# Mutations in a minibinder against a cyanobacterial putative restriction endonuclease domain-containing protein

Target sequence: MVQSSNQRLTVEEFLALPVGDIKYELIDGQAVPKYKNDEMSPKFFHGATTGALFIILSIWAEKKGRVVVEWAIKLTRNQQDWMPIPDLTYVSYNCLAADWLQDEACPVAPELVIEIISPGQTFGDMAEKATDYLKAGVLRVWVVDTKARTITVFAPASLPITYRHHQVMTDDLLPELEITPNTIFQRAGLNS

Starting binder: QDFDFSNFSDDERRDLYAAANDIYNEAEDDARINQLTAAFMIAVYTGDPEKAAKYYRLLKRALQ

Here is the predicted structure of the unmutated complex.
């Protein structure tokens, strides 16, 4: 639910809002809850998958870049400020220098963001968000469906590709990373 | 069946996505159906009626 006022928030005003338990994203000048309500908040499948991806990607990203969970990103959407909070982010040291040490939102469009579908969210919601990420300069978006056990990869100038089971997810942007949906979901304890 | 995807309200777009989400969820490991459904959703969202109509027709054919 956006604020009831018709005033548009600047980034500064948004960041100055009182801190509470609800995570907000800045969209179209409004502070929008990342999850609509408690029933739609992340549950076991989401959390376990986030943890599995963090381990796999952090090991791979050693000496390459940062893998961060729940990190707000300063982007642009429809020529307006947009501050989403993807479930995971990979940003290379080439994009954000290794000596950058600020406790702030990510100041650049990262190479990869990952969105894990939560209760009440649909694949279509995530496809829209992935489209916005790519327009904002993100190079890959992974949309993870823990019920379907799929990962759909969105990339510029190509059609999305949905991976299932043991299909290897090879990507020149992520050299030497060889994973499958099954590897991720087995580590998450979902396909035991 | 209406192939003109150029002017939808937000509610109409959401209804169209609900139908497409059902197709996506019901695909039986069919990568082509998943890809066409995703491509259709993107075309609708970005306001590209020619691509939306293209992927809609391809998707309908693939679902037969």
């Amino acid at each position: 639910m956006v604020q009831s006022s018709n005033q548009r928030l600047t980034v500064e005003e948004f960041l100055a809002l009182p801190v509470g338990d609800i995570k907000y994203e800045l969209i179209d000048g409004q502070a929008v809850p990342k999850y609509k309500n408690d029933e739609m908040s992340p549950k076991f499948f989401h959390g376990a998958t986030t943890g599995a991806l963090f381990i796999i990607l952090s090991i791979w990203a050693e000496k390459k870049g940062r893998v961060v969970v729940e990190w707000a990103i300063k982007l642009t959407r429809n020529q307006q400020d947009w501050m989403p909070i993807p479930d995971l982010t990979y940003v290379s040291y080439n994009c954000l220098a290794a000596d950058w040490l600020q406790d702030e939102a990510c100041p650049v469009a990262p190479e990869l963001v990952i969105e894990i579908i939560s209760p009440g969210q649909t694949f279509g919601d995530m496809a829209e968000k992935a489209t916005d990420y790519l327009k904002a300069g993100v190079l890959r978006v992974w949309v993870v469906d823990t019920k379907a056990r799929t990962i759909t990869v969105f990339a510029p100038a190509s059609l999305p590709i949905t991976y299932r089971h043991h299909q290897v997810m090879t990507d020149d942007l992520l050299p030497e990373l060889e994973i499958t949906p099954n590897t991720i979901f087995q580590r998450a304890g979902l396909n035991s | 069946q209406d192939f003109d995807f150029s002017n939808f309200s937000d509610d109409e777009r959401r209804d169209l996505y609900a139908a497409a989400n059902d197709i996506y969820n019901e695909a039986e490991d069919d990568a082509r159906i998943n890809q066409l459904t995703a491509a259709f959703m993107i075309a609708v969202y970005t306001g590209d009626p020619e691509k939306a109509a293209k992927y809609y027709r391809l998707l309908k054919r693939a679902l037969q």

All structures and outcomes described here were predicted computationally, and binding was never measured.

## E28R

Binder residue E28, in the loop after helix 1, had no stable contact with the target. Its mutation to arginine was computed to be favorable. R28 lay against target D145, K147 and A148 and formed a salt bridge with D145, while binder A38 gained contact with target F154. Pairing with D145 probably outweighed the nearby positive charge of K147. This mutant became the current lead.

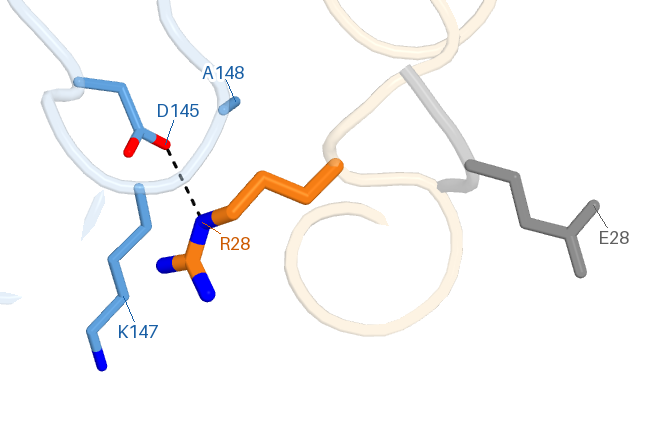
E28R with target D145, K147 and A148, showing the old side chain in gray, the new one in orange and target residues in blue. These views use one predicted model apiece and draw its polar contacts as dashes; some don't hold up in repeat predictions, and the text doesn't count them.

## I42H

I42, in binder helix 2, rested on target F154 and P160. Histidine here was computed to be strongly unfavorable, and the mutant could not be placed on the target with confidence. A polar ring may be a poor match for this nonpolar patch.

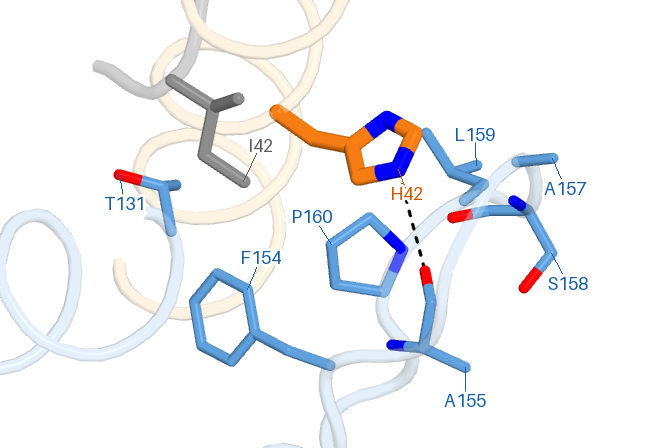
I42H and the target surface around F154 and P160.

## M41V

M41, also in helix 2, covered F123, G124 and A127 of a target helix. The change to valine was computed to be unfavorable. V41 kept G124 and A127 but no longer reached F123, which binder T37 now touched. The shorter, β-branched side chain probably filled this site less well.

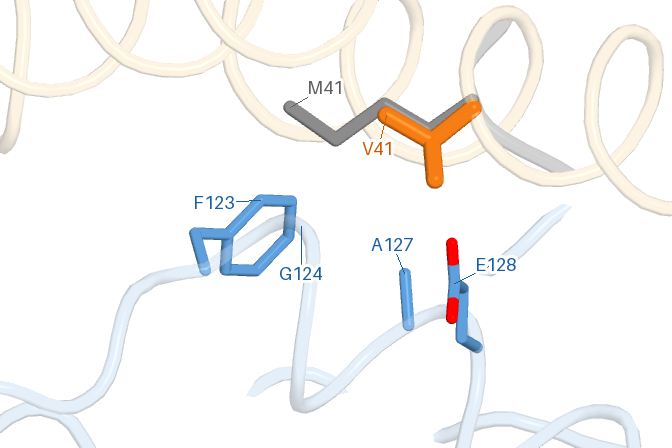
M41V with target F123, G124, A127 and E128.

## N21F/R28K

N21, in binder helix 1, contacted target T122 and hydrogen-bonded to the G124 backbone, while R28 paired with target D145. Together, the mutations were computed to be highly unfavorable, leaving no reliable binding mode. Phenylalanine cannot make the side-chain hydrogen bond, and lysine offers fewer donors than arginine, but neither change was tested alone.

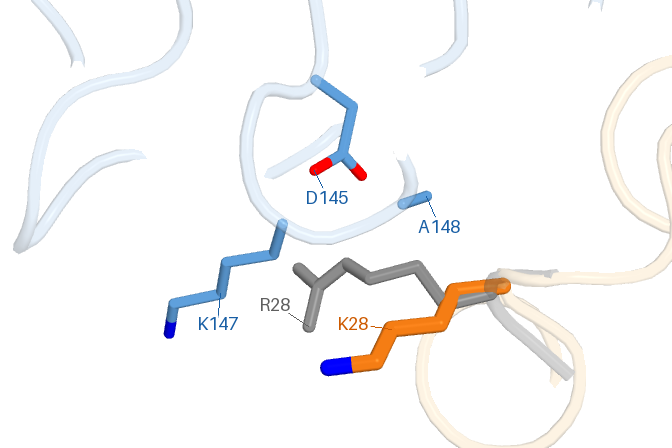
R28K with target D145, K147 and A148.

## Q35F

Q35, in binder helix 2, lay against target L159 and hydrogen-bonded to the P160 backbone. Phenylalanine was computed to be markedly unfavorable, and the complex became uncertain. A bulky ring with no hydrogen-bonding group is probably ill suited to a position facing exposed target backbone.

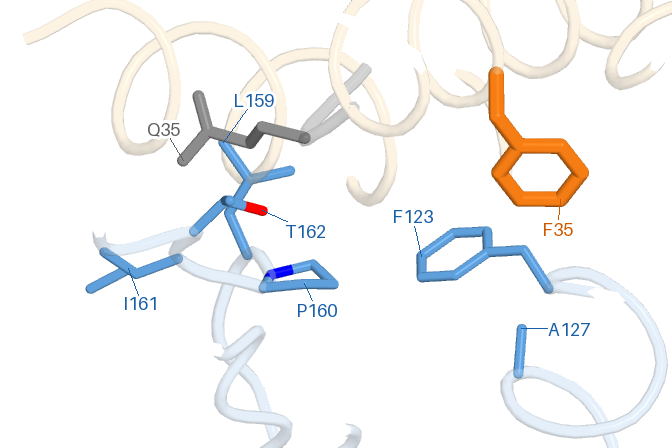
Q35F with nearby target residues, including L159, P160, I161 and T162.

## N21D/Q35F

This mutant replaced two binder amides that bonded to the target backbone, N21 at G124 and Q35 at P160. The pair was computed to be strongly unfavorable and gave no dependable placement. Because Q35F had done the same alone, the effect of N21D remained unknown.

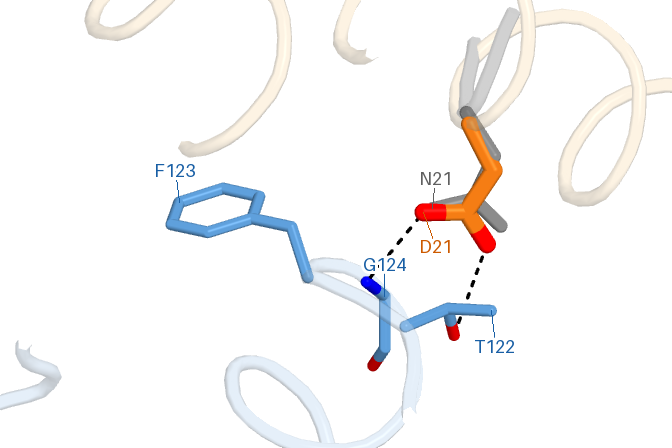
N21D with target T122, F123 and G124.

## Y45N

Y45, in binder helix 2, hydrogen-bonded to target R77 and D132 and lay across E128, T131 and D132. Shortening it to asparagine was computed to be very unfavorable, with no well-defined complex. Although polar, asparagine probably lacked both the reach and the broad packing surface of tyrosine.

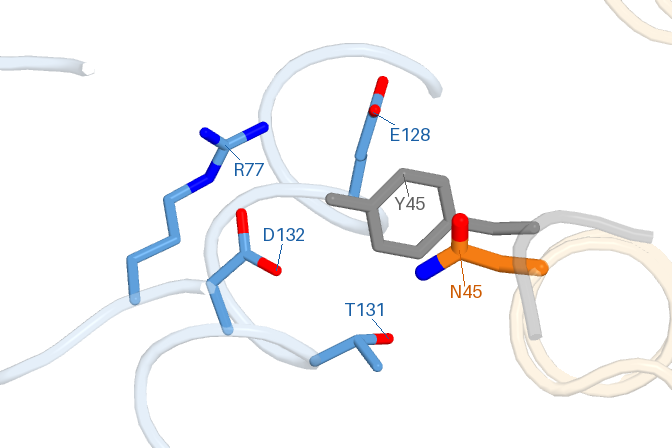
Y45N with target R77, E128, T131 and D132.

## N34V

N34, in binder helix 2, contacted T162 on a target strand. Valine at this position was computed to be favorable. V34 only grazed target F123, T152 and T162, so the contacts did not clearly explain the gain, although a nonpolar side chain may be easier to bury there than an amide. N34V joined E28R in the current lead.

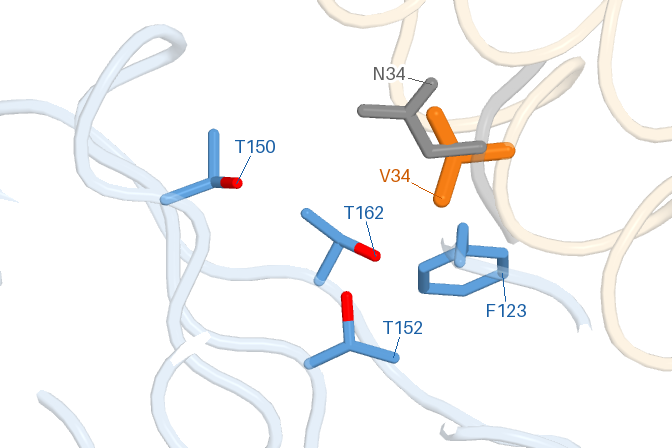
N34V with target F123, T150, T152 and T162.

## D29Q/Y45D

Binder loop residue D29 had a backbone hydrogen bond with target R164, and Y45 bridged target R77 and D132. The double mutation was computed to be highly unfavorable, and its position on the target was unresolved. Y45D removed the ring and would put a negative charge near E128 and D132, a plausible cause, though D29Q may also have contributed.

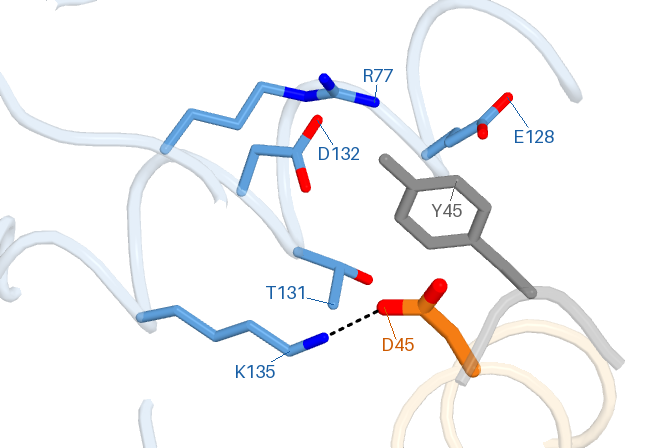
Y45D with target R77, E128, T131, D132 and K135.

## I42V

Valine is one carbon smaller than binder I42, which touched target F154 and P160. This trimming was computed to be unfavorable. V42 retained F154 but lost P160. Taken with I42H, the result suggested that the site needs a nonpolar side chain long enough to cover both.

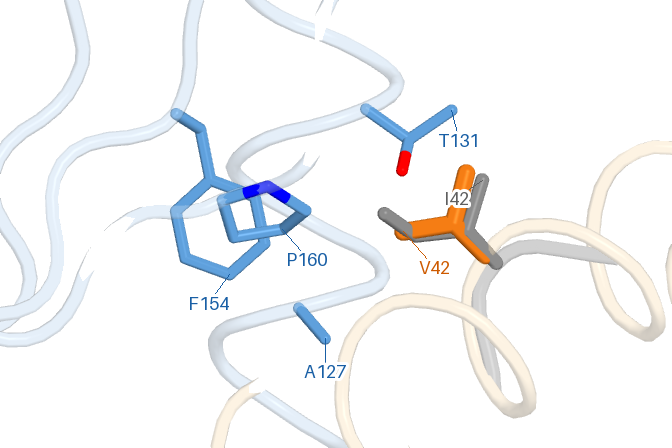
I42V with target A127, T131, F154 and P160.

## Q35S/M41L

In the current lead, Q35 contacted target L159 and the P160 backbone, and M41 covered target F123, G124 and A127. The combination was computed to be favorable. S35 hydrogen-bonded to both the backbone and the side chain of T162, and L41 kept all three methionine contacts, including the one valine had lost. Binder A31 gained contacts with target T162 and R164, while R28 came close to the like-charged K147. The small serine may have let helix 2 settle against the target, but neither mutation could be credited separately. Both were carried into the current lead.

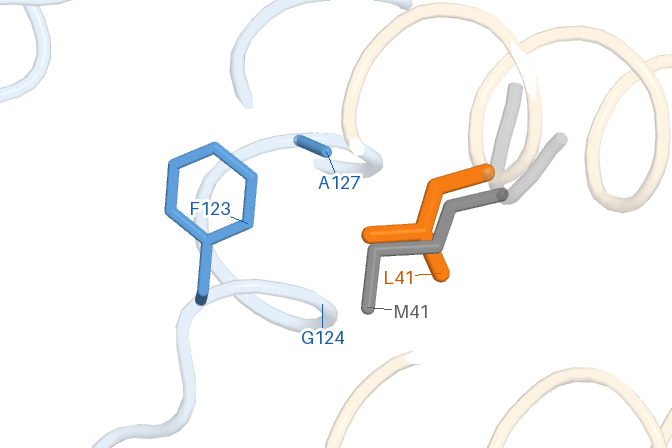
M41L with target F123, G124 and A127.

## Y45F

This mutation removed only the hydroxyl of binder Y45, which hydrogen-bonded to target R77 and D132. It was computed to be unfavorable. F45 still rested on E128 and T131 but lost both hydrogen bonds. The penalty was milder than for asparagine, suggesting that the ring provided much of the residue's value and the hydroxyl added to it.

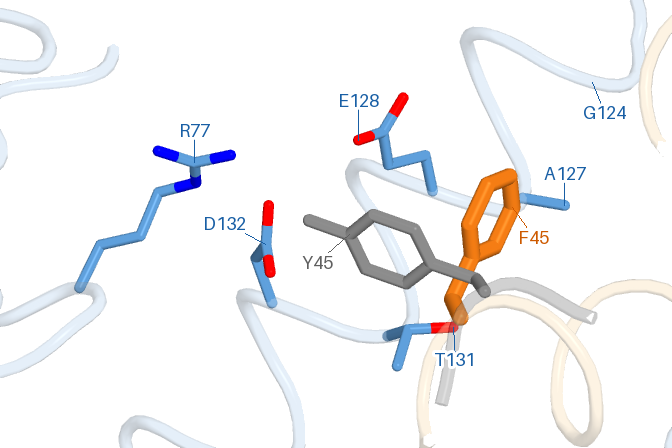
Y45F with nearby target residues, including R77, E128, T131 and D132.

## Y45G

Glycine removed the entire binder side chain that spanned target R77, E128, T131 and D132. The effect was computed to be strongly unfavorable. G45 made only marginal contact with target K135, and an added hydrogen bond from binder N21 to target T122 did not compensate. Lost packing was the likely cause, and glycine may also have loosened helix 2.

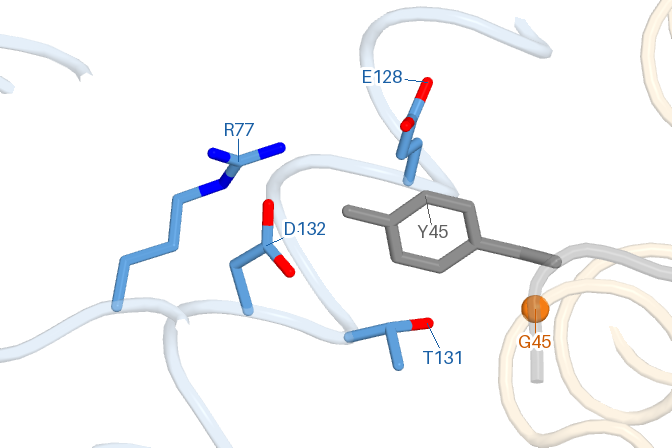
Y45G with target R77, E128, T131 and D132.

## Y17I

Y17, in binder helix 1, hydrogen-bonded to target T122 and D125 and lay on G124 and E128. Isoleucine was computed to be roughly neutral, and the current lead was retained. I17 made no persistent target contact. Binder Y45 gave up its bonds to R77 and D132 and its contact with T131, instead touching G124 and A127 and bonding to the G124 backbone. This rearrangement may have offset the loss, which would mean that the Y45 hydroxyl can use other partners.

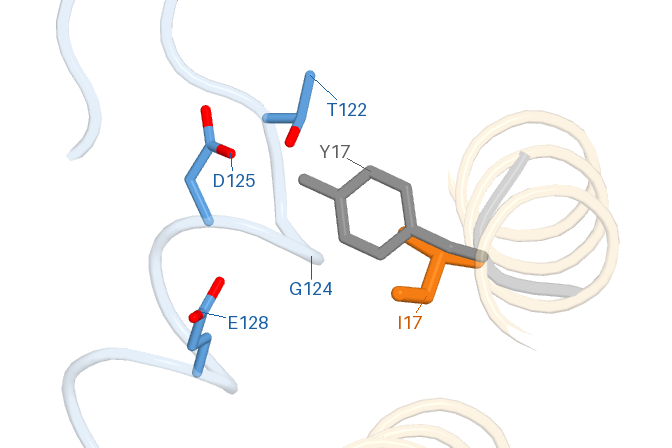
Y17I with target T122, G124, D125 and E128.

## Y24A/Y55F

Y24, in binder helix 1, contacted target F123 and hydrogen-bonded to D145, while Y55, in helix 3, touched target L159. This mutant was computed to be markedly unfavorable. A24 and F55 still touched F123 and L159, respectively, but the hydrogen bond to D145 was gone. Binder T37 also lost target F123 and L41 lost G124, although Y17 gained a bond to the G124 backbone. Removal of the Y24 ring and hydroxyl seemed the likelier cause, but the mutations were not separated.

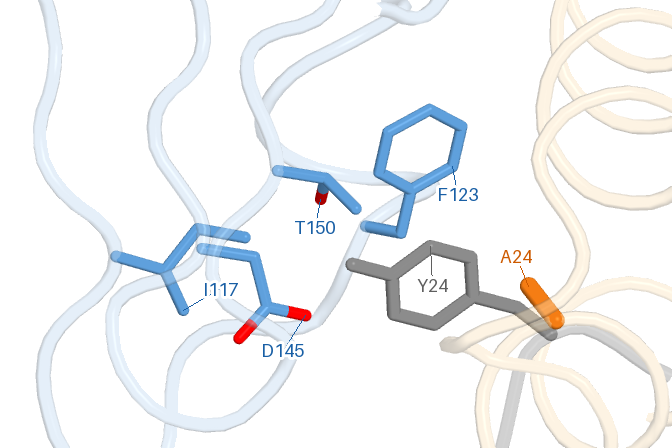
Y24A with target I117, F123, D145 and T150.

## Y45K

Binder Y45 lay over the acidic target residues E128 and D132, with its hydroxyl bonded to D132 and the basic R77. Lysine was computed to be highly unfavorable. K45 formed salt bridges with both acids and touched E128 and T131, but its charge sat close to R77. Repulsion and the missing ring probably outweighed the new ion pairs, consistent with the large penalty in every mutant that lacked an aromatic residue here.

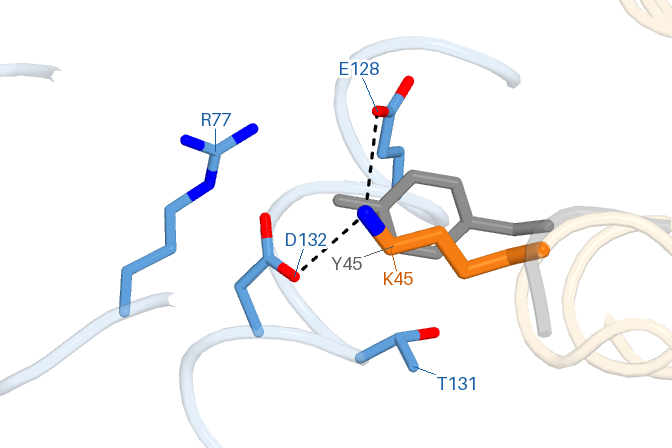
Y45K with target R77, E128, T131 and D132.

## Final design and target preferences

The best design carried E28R/N34V/Q35S/M41L. It was computed to be far more favorable than the starting binder and had a confidently predicted interface.

Final binder: QDFDFSNFSDDERRDLYAAANDIYNEARDDARIVSLTAAFLIAVYTGDPEKAAKYYRLLKRALQ

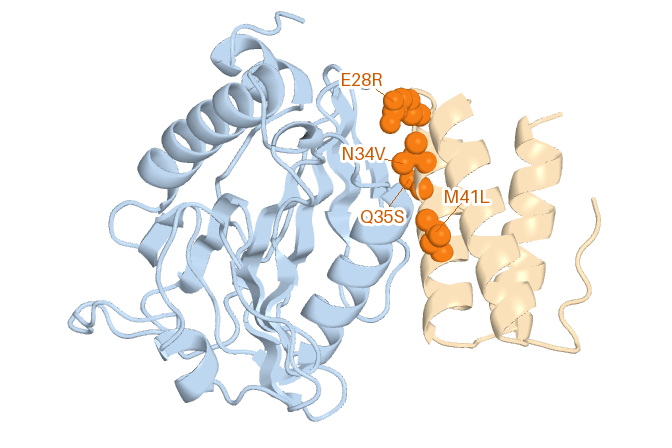
The final complex, with the target in pale blue, the binder in pale orange and the side chains that differ from the start as orange spheres.

The predictions favored a nonpolar core on binder helix 2, in which V34, T37, A38, L41 and I42 covered the target patch around F123, A127, F154 and P160. Position 41 did best with enough length to reach F123, as in methionine or leucine, and position 42 with isoleucine spanning F154 and P160. Position 34 preferred valine to asparagine.

Around this core, the predictions favored tyrosine at binder position 45, supplying both a ring and a hydroxyl, and arginine at 28, opposite target D145. Position 35 suited a hydrogen-bonding side chain facing the target backbone, with serine present in the best design alongside L41. Binder N21 and Y24 appeared worth keeping, although they were changed only in double mutants, whereas Y17 could be replaced despite its many contacts.

The changes to avoid, according to the predictions, were valine at binder position 41 or 42, histidine at 42, phenylalanine at 35 and, above all, loss of the aromatic ring at 45, even in exchange for salt bridges.